Mutating a minibinder against 4-diphosphocytidyl-2-C-methyl-D-erythritol kinase

The target is 4-diphosphocytidyl-2-C-methyl-D-erythritol kinase from Acidobacteriota.

Target sequence: MSGAARQARGAQVRALAKINLDLRVLAKRADGYHELRTIFQTISLADTLDISFTPGRKTSIDLDDPLGLPGNLAERAARLVMETLRVAGRVEIRLVKRIPMGAGLGGGSSDAAAVLLALPVLAGRRPDLATLCEMGQQLGSDVPFFLLGGRAVGIGRGSELFPLPDAPARPGLLVTPDVHVSTADAYERLSDRLDRPADKVFSFQSQAWAAGAGTQGENDFEAVVFEQHPRLAALKKRLKGAGAAAAMMTGSGSALFGLFGDREAAGRAFGRFGDEKRFRISLVGRGGYRSMWWRALGAHIDGRMWPPRSRYAR

Starting binder: MKKLKFIIKDIYKILNKDQRKEFKKLLKELMKEFKKNKGKISNRELKRKIKYQLFLFLFSVFH

Predicted structure:
Amino acid sequence: MSGAARQARGAQVRALAKINLDLRVLAKRADGYHELRTIFQTISLADTLDISFTPGRKTSIDLDDPLGLPGNLAERAARLVMETLRVAGRVEIRLVKRIPMGAGLGGGSSDAAAVLLALPVLAGRRPDLATLCEMGQQLGSDVPFFLLGGRAVGIGRGSELFPLPDAPARPGLLVTPDVHVSTADAYERLSDRLDRPADKVFSFQSQAWAAGAGTQGENDFEAVVFEQHPRLAALKKRLKGAGAAAAMMTGSGSALFGLFGDREAAGRAFGRFGDEKRFRISLVGRGGYRSMWWRALGAHIDGRMWPPRSRYAR
Amino acid sequence: MKKLKFIIKDIYKILNKDQRKEFKKLLKELMKEFKKNKGKISNRELKRKIKYQLFLFLFSVFH
């Protein structure tokens, strides 16, 4: 048995943001949650996590977040990993937040997923995909998407996922105005307007999965959110006027994105938004997402692919 | 089963010829499991399990 002097194992990982390329809010479910249908897409804007694990008899989890974020989803993810896999030791996480909070970008859920993917490997464990998905679902409805990355359809509460093939990378611009939107209020206002059952919405939008064009997304939240915050409507119009082939609010807001035909067009648009907090972004496909994870964790993996693949064989 | 029909139709449209062949095999097995488990667990839980198998299939082909 190794002594208490066993070396810490660590990795620096990136937790990517997402955007919604399409978002439809359906009628309330019997359990009181709204049924939704969305297309998730990972983008290059990321938090950084430095994660270390030192084997030991007693579990301790220390999160170093200079902002002191309430609801430490990364810490909760670490605790869930340690409990589920029955491992013990000192877990240290240093979090550098770059993804704006509460802007429809999924930063907290991505941080949690990064812990789910990294910590087991650092602890010498390789849970299967089903176990990772189960842990993700306990932490939040968006967390399972970040176990996959790339582009996927989400339905239900957003955690029922259907992976899509990668599309060509696209350069983009993300604008994150200092406007707070209550997700609960946005749902409530939109719910008062919805008058269609979920199965009819599926029928009307059946082509979204097969669409080769991929540029014609809509976000049902825009109508109610833009009424409350006309500045966001103006920002969407500015993105279109700057040459975006597609421009939308992501999630319930307040972030907006524009996708461009090439990097030069995105660069010119970036220069025209100096009055806003903004980021150059690109879409990150599943291939690139998985390569990023492999590069970050490969030193701790002995010849096996990580993150886990689906084992549909029969 | 109406919502599953639309999901299955959408999946079919994004698959190539060989993937569609494998998808049809999966659908046959899922229908057997649906009939076998009907009445033993809720329809909602059964649909959830079916959707998870569709997820696993798509993840395997679009990796």

Every structure here is computed, and every effect comes from comparing predicted interfaces rather than from measurement.

The first mutant changes the binder's Glu22 to Tyr, Phe55 to His and Phe57 to Val, and its predicted binding falls far short of the baseline, which is the starting design. No reliable pose emerges. In the baseline, Phe55 on the third helix lies against the target's Leu129, Cys133, Leu148, Leu161 and Pro163, while Phe57 meets target Tyr312 and Glu22 only grazes it. A polar histidine may suit that greasy patch poorly, though the mutations can't be separated.

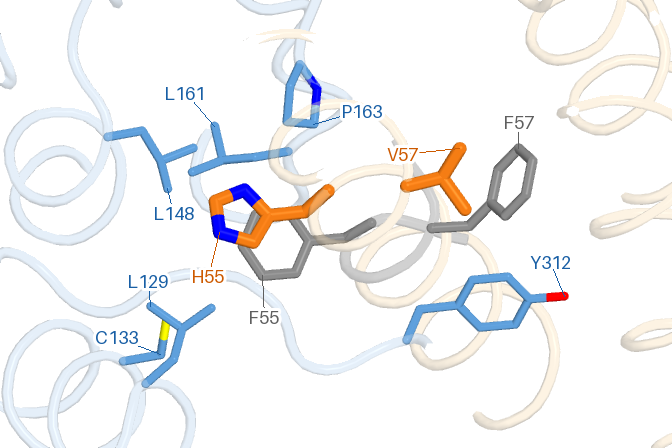
Phe55 to His and Phe57 to Val, overlaid on the baseline pose near target Leu148, Leu161 and Tyr312, with old side chains gray, new ones orange and target residues blue. Each close-up shows one of several predicted models, with close polar atoms joined by dashes; the description keeps to bonds found in a majority of the models.

With Asp10 to Tyr and Ile11 to Leu in place, modelled binding is much weaker than for the baseline, and the pose is uncertain. Both original residues, on the first helix, rest on target Trp209, and Ile11 also reaches target Phe162. Extra bulk or different branching could spoil that fit.

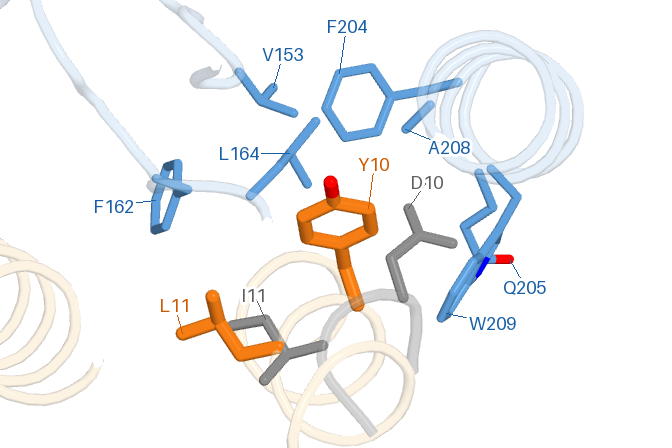
Asp10 to Tyr and Ile11 to Leu near target Phe162 and Trp209.

Carrying Phe6 to Met, Lys51 to Thr and Phe55 to Lys, the design is probably a far weaker binder, with no dependable placement. Phe6 has no consistent contact to lose, but Lys51 forms a salt bridge with target Glu160 that threonine cannot. Lysine at 55 would also bring a charge into a hydrophobic patch.

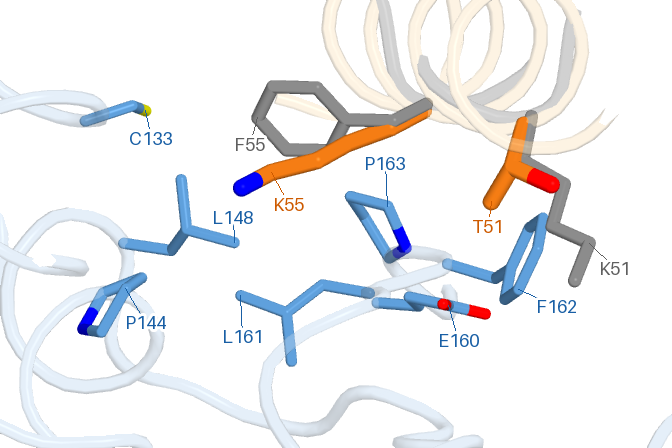
Phe55 to Lys and Lys51 to Thr, overlaid on the baseline pose near target Leu148, Glu160 and Phe162.

With Leu26 to Trp, Leu56 to Ile and Phe62 to Tyr, predicted binding drops sharply. Position 26, on the second helix, loses target Tyr312, and position 56 loses its backbone hydrogen bond to target Ser310. Tyr62 still lies along target Leu164 and Pro165 and adds Pro163, but lacks the backbone hydrogen bond to Arg286. Loosening at several points plausibly adds up.

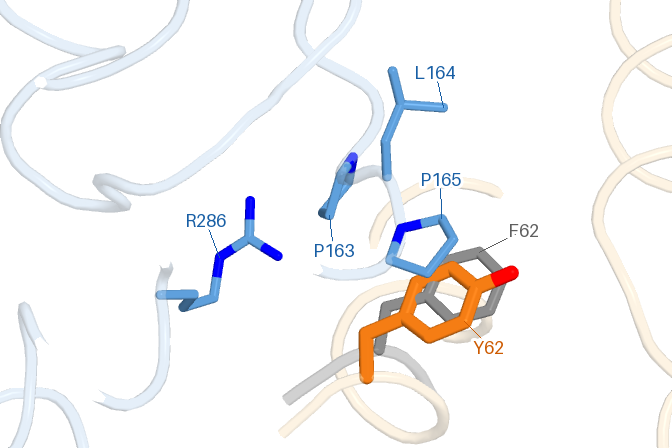
Phe62 to Tyr beside target Pro163, Leu164, Pro165 and Arg286.

The mutant with Ile11 to Val, Glu22 to Ser and Phe57 to Leu is predicted to underperform the baseline badly. Its pose is unresolved, but valine would offer less surface to target Phe162 and Trp209, and leucine would remove the ring that meets target Tyr312.

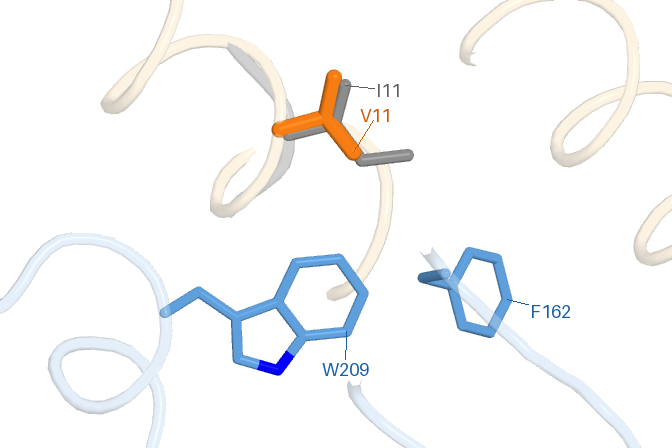
Ile11 to Val, overlaid on the baseline pose beside target Phe162 and Trp209.

With Lys51 to Arg, Leu58 to Phe and Phe59 to Ile, computed binding is far weaker, and the model can't place the binder reliably. Arginine keeps the charge, so shape may matter more here. Leu58 fits against target Phe162 and Pro163, and neighboring Phe59 spans a broad surface including target Leu129, Leu148 and Arg286.

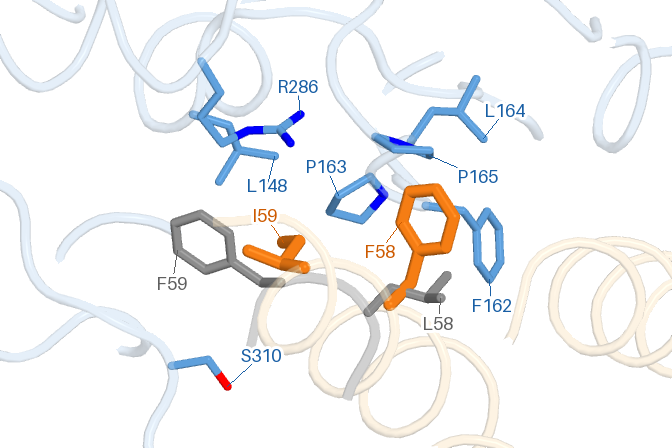
Phe59 to Ile and Leu58 to Phe, overlaid on the baseline pose near target Leu148, Phe162 and Pro163.

Carrying Glu22 to Trp and Tyr52 to Leu, the design is expected to bind much less well. Tyr52 only brushes target Leu129 and Ala130, Glu22 is similarly marginal, and neither replacement makes steady contact. The binder's Gln53 and Leu56 even gain contacts with target Tyr312, although its Ile7 leaves target Trp209. The contacts don't explain so large a loss.

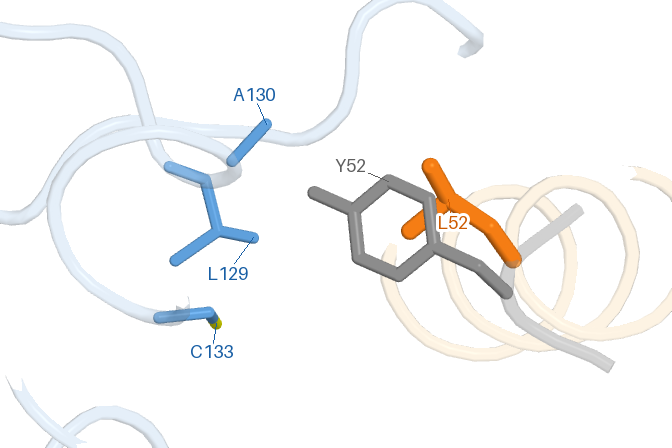
Tyr52 to Leu near target Leu129, Ala130 and Cys133.

With Asp10 to Asn and Ser60 to Arg, predicted binding stays level, so neither is kept. Asn10 retains target Trp209 and adds Ser206, while Arg60 finds no lasting partner where serine skimmed target Ser310 and Tyr312. The binder's Lys3 gains a salt bridge to target Glu160 but also approaches the like-charged Arg29.

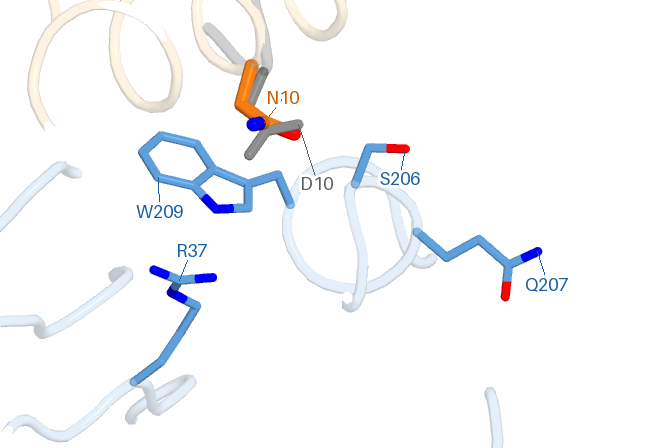
Asp10 to Asn near target Ser206 and Trp209.

The mutant with Lys13 to Tyr, Ile14 to Val and Leu58 to Glu underperforms the baseline by a wide margin in the prediction, without a trustworthy pose. Lys13 is peripheral, but valine shortens a side chain resting on target Trp209 and Ala210. Glutamate at 58 would put a charge against target Phe162 and Pro163, which is probably costly.

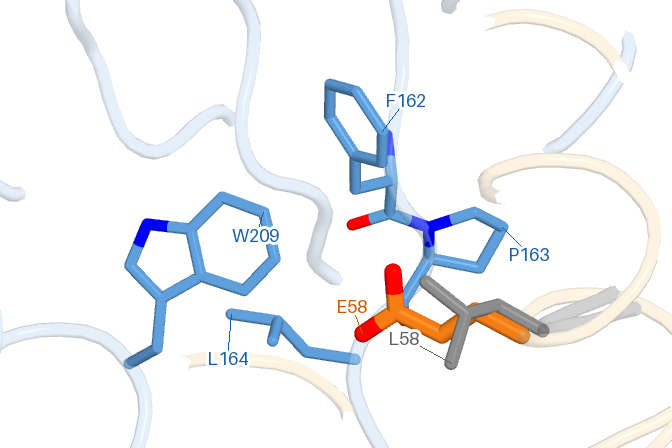
Leu58 to Glu, overlaid on the baseline pose near target Phe162 and Pro163.

With Ile7 to Met and Phe62 to Gln in place, expected binding is much weaker and no clear pose forms. Ile7 touches target Ile155, Phe162 and Trp209, and Phe62 covers target Leu164 and Pro165. Flexible replacements, one of them polar, may cover these nonpolar surfaces less well.

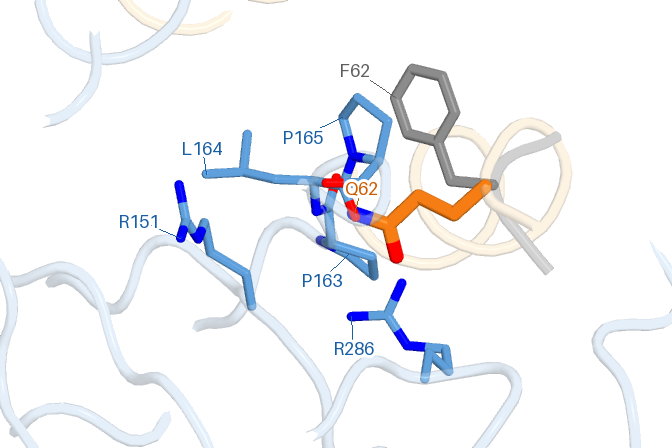
Phe62 to Gln, overlaid on the baseline pose near target Leu164, Pro165 and Arg286.

Carrying Phe57 to Asp, Phe59 to Gly and Phe62 to Tyr, the design is probably a much weaker binder, and its position is uncertain. The rings facing target Tyr312 and the Leu129 and Leu148 patch both disappear, and glycine may also destabilize the third helix.

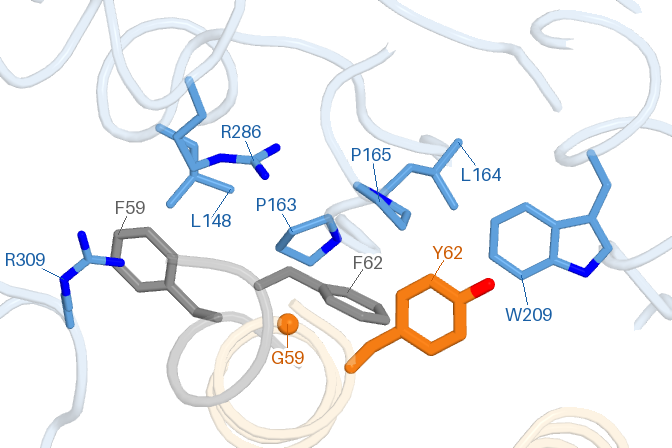
Phe59 to Gly and Phe62 to Tyr near target Leu148, Pro163 and Pro165.

With Leu56 to Ile, Phe57 to Tyr and Leu58 to Phe, modelled binding falls steeply, leaving no credible pose. These look conservative, but isoleucine is less helix-friendly right where the backbone bonds to target Ser310, and a ring at 58 may crowd target Phe162 and Pro163. Both have appeared in earlier poor mutants, though never alone.

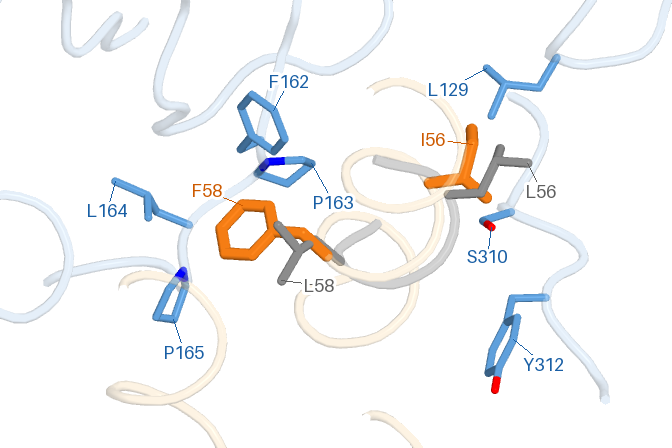
Leu58 to Phe and Leu56 to Ile, overlaid on the baseline pose near target Phe162, Pro163 and Ser310.

The mutant with Ser60 to Asp and His63 to Ser is predicted to outperform the baseline, and it becomes the new one. Where Ser60 made only glancing contact, Asp60 sits against target Ala313 and hydrogen bonds to its backbone. A short carboxylate is a good acceptor for backbone amides, which may be why it engages this loop when arginine does not. Ser63 mostly gives up the histidine's contact with target Arg309, and its share of the gain is unknown. The binder's Ile7 leaves target Trp209 here too, so that contact seems dispensable.

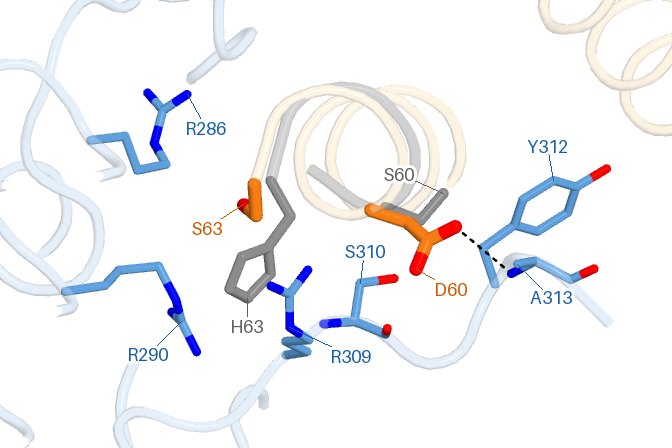
Ser60 to Asp and His63 to Ser near target Arg309, Ser310 and Ala313.

With Lys13 to Asn, Tyr52 to Phe and Phe59 to His, predicted binding is about the same as for the new baseline, and none is carried forward. His59 keeps target Leu129, Leu148 and Pro163 while losing Arg286 and Arg309, so a flat ring may be what that spot mainly needs. Phe52 settles against target Ala130, and Asn13 drops lysine's contact with target Gln205.

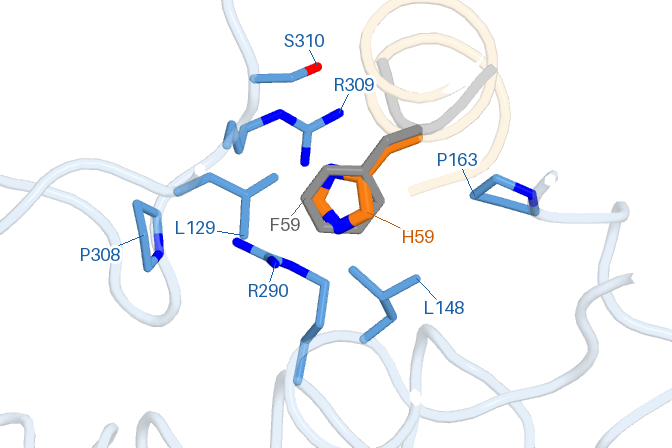
Phe59 to His near target Leu129, Leu148 and Pro163.

Carrying Asp10 to Asn, Gln53 to Asp and Phe55 to Met, the design is probably a stronger binder than the baseline, and all three are kept. Gln53 had no steady partner, whereas Asp53 forms a salt bridge with target Arg311 and a hydrogen bond with Tyr312. Met55 lets go of target Leu129 and Cys133 but holds Leu148, Leu161 and Pro163, staying nonpolar unlike the earlier histidine and lysine. Asn10 moves from target Phe204 to Ser206 and Trp209, and the binder's Lys3 gains a salt bridge to target Glu35. Asp53 is an appealing explanation, but no mutant isolates it.

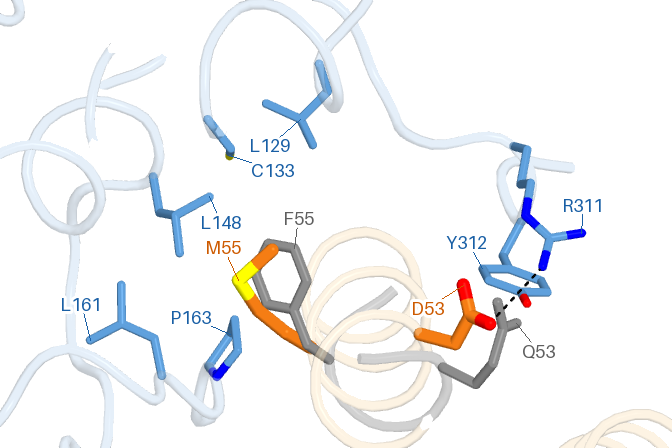
Phe55 to Met and Gln53 to Asp near target Leu148, Leu161, Arg311 and Tyr312.

With Lys3 to Glu, Phe6 to Gln and Leu26 to Phe, computed binding holds level, and the baseline stays. Position 3 trades salt bridges with target Glu35 and Glu160 for one with Arg37, and its like-charge neighbors switch from Arg29 to those glutamates. This mixed patch seems to accept either sign. Gln6 loses target Phe202 and Phe204, while Phe26 keeps target Tyr312.

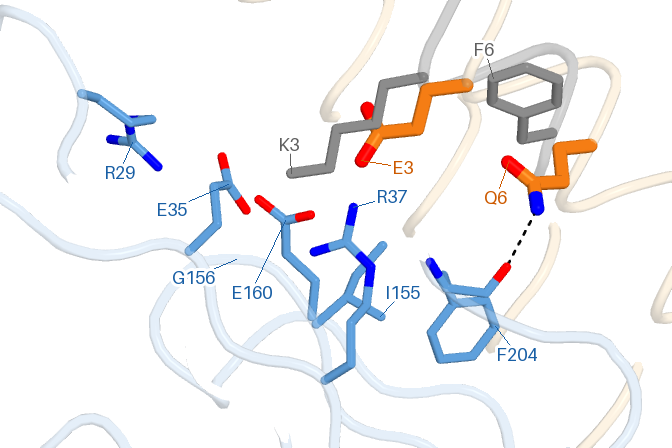
Lys3 to Glu and Phe6 to Gln near target Glu35, Arg37, Glu160 and Phe204.

The mutant with Asn10 to Val, Lys13 to Asn and Phe62 to Trp is predicted to underperform the baseline and is dropped. Trp62 preserves the phenylalanine's contacts, but Val10 loses target Ser206, Asn13 loses lysine's hydrogen bond to that same serine, and the binder's Ile11 slips off target Trp209. A looser first helix is a plausible cause.

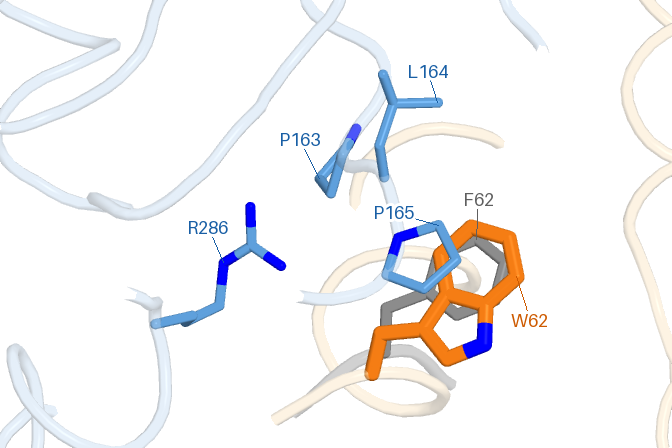
Phe62 to Trp beside target Pro163, Leu164, Pro165 and Arg286.

The best design overall carries Asp10 to Asn, Gln53 to Asp, Phe55 to Met, Ser60 to Asp and His63 to Ser. It is predicted to bind far better than the start, with a confidently modelled interface.

Final binder: MKKLKFIIKNIYKILNKDQRKEFKKLLKELMKEFKKNKGKISNRELKRKIKYDLMLFLFDVFS

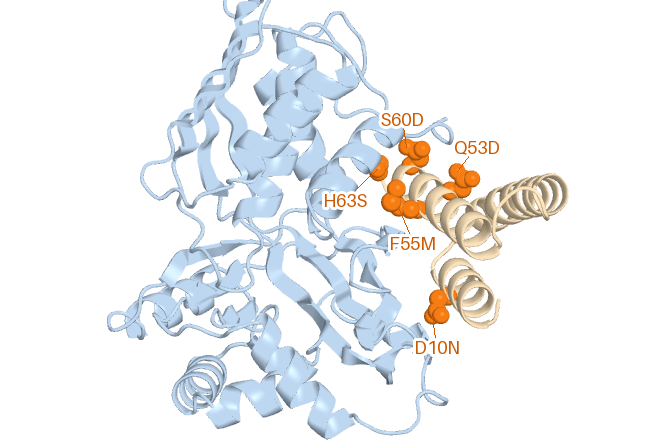
The whole final complex, with the target pale blue, the binder pale orange and side chains that differ from the start as orange spheres.

The predictions favor a hydrophobic core with polar anchors around it. Binder Ile7, Ile11, Ile14, Leu54 and Leu58 cover the target surface around Phe162 and Trp209. A nonpolar residue at binder 55 and a ring at 59 suit target Leu148 and Pro163, and Phe62 lies along target Leu164 and Pro165. At the target's loop from Ser310 to Ala313, the favored design has aspartates at 53 and 60, backed by Leu56 and Phe57. It also pairs Lys51 with target Glu160 and places Asn10 and Lys13 at target Ser206.

Because the mutations come in groups, the cautions are inferences. The predictions argue against charge at binder 55 or 58, extra bulk at 58, losing the ring at 59, and assuming that conservative swaps at 11, 56 or 57 are harmless.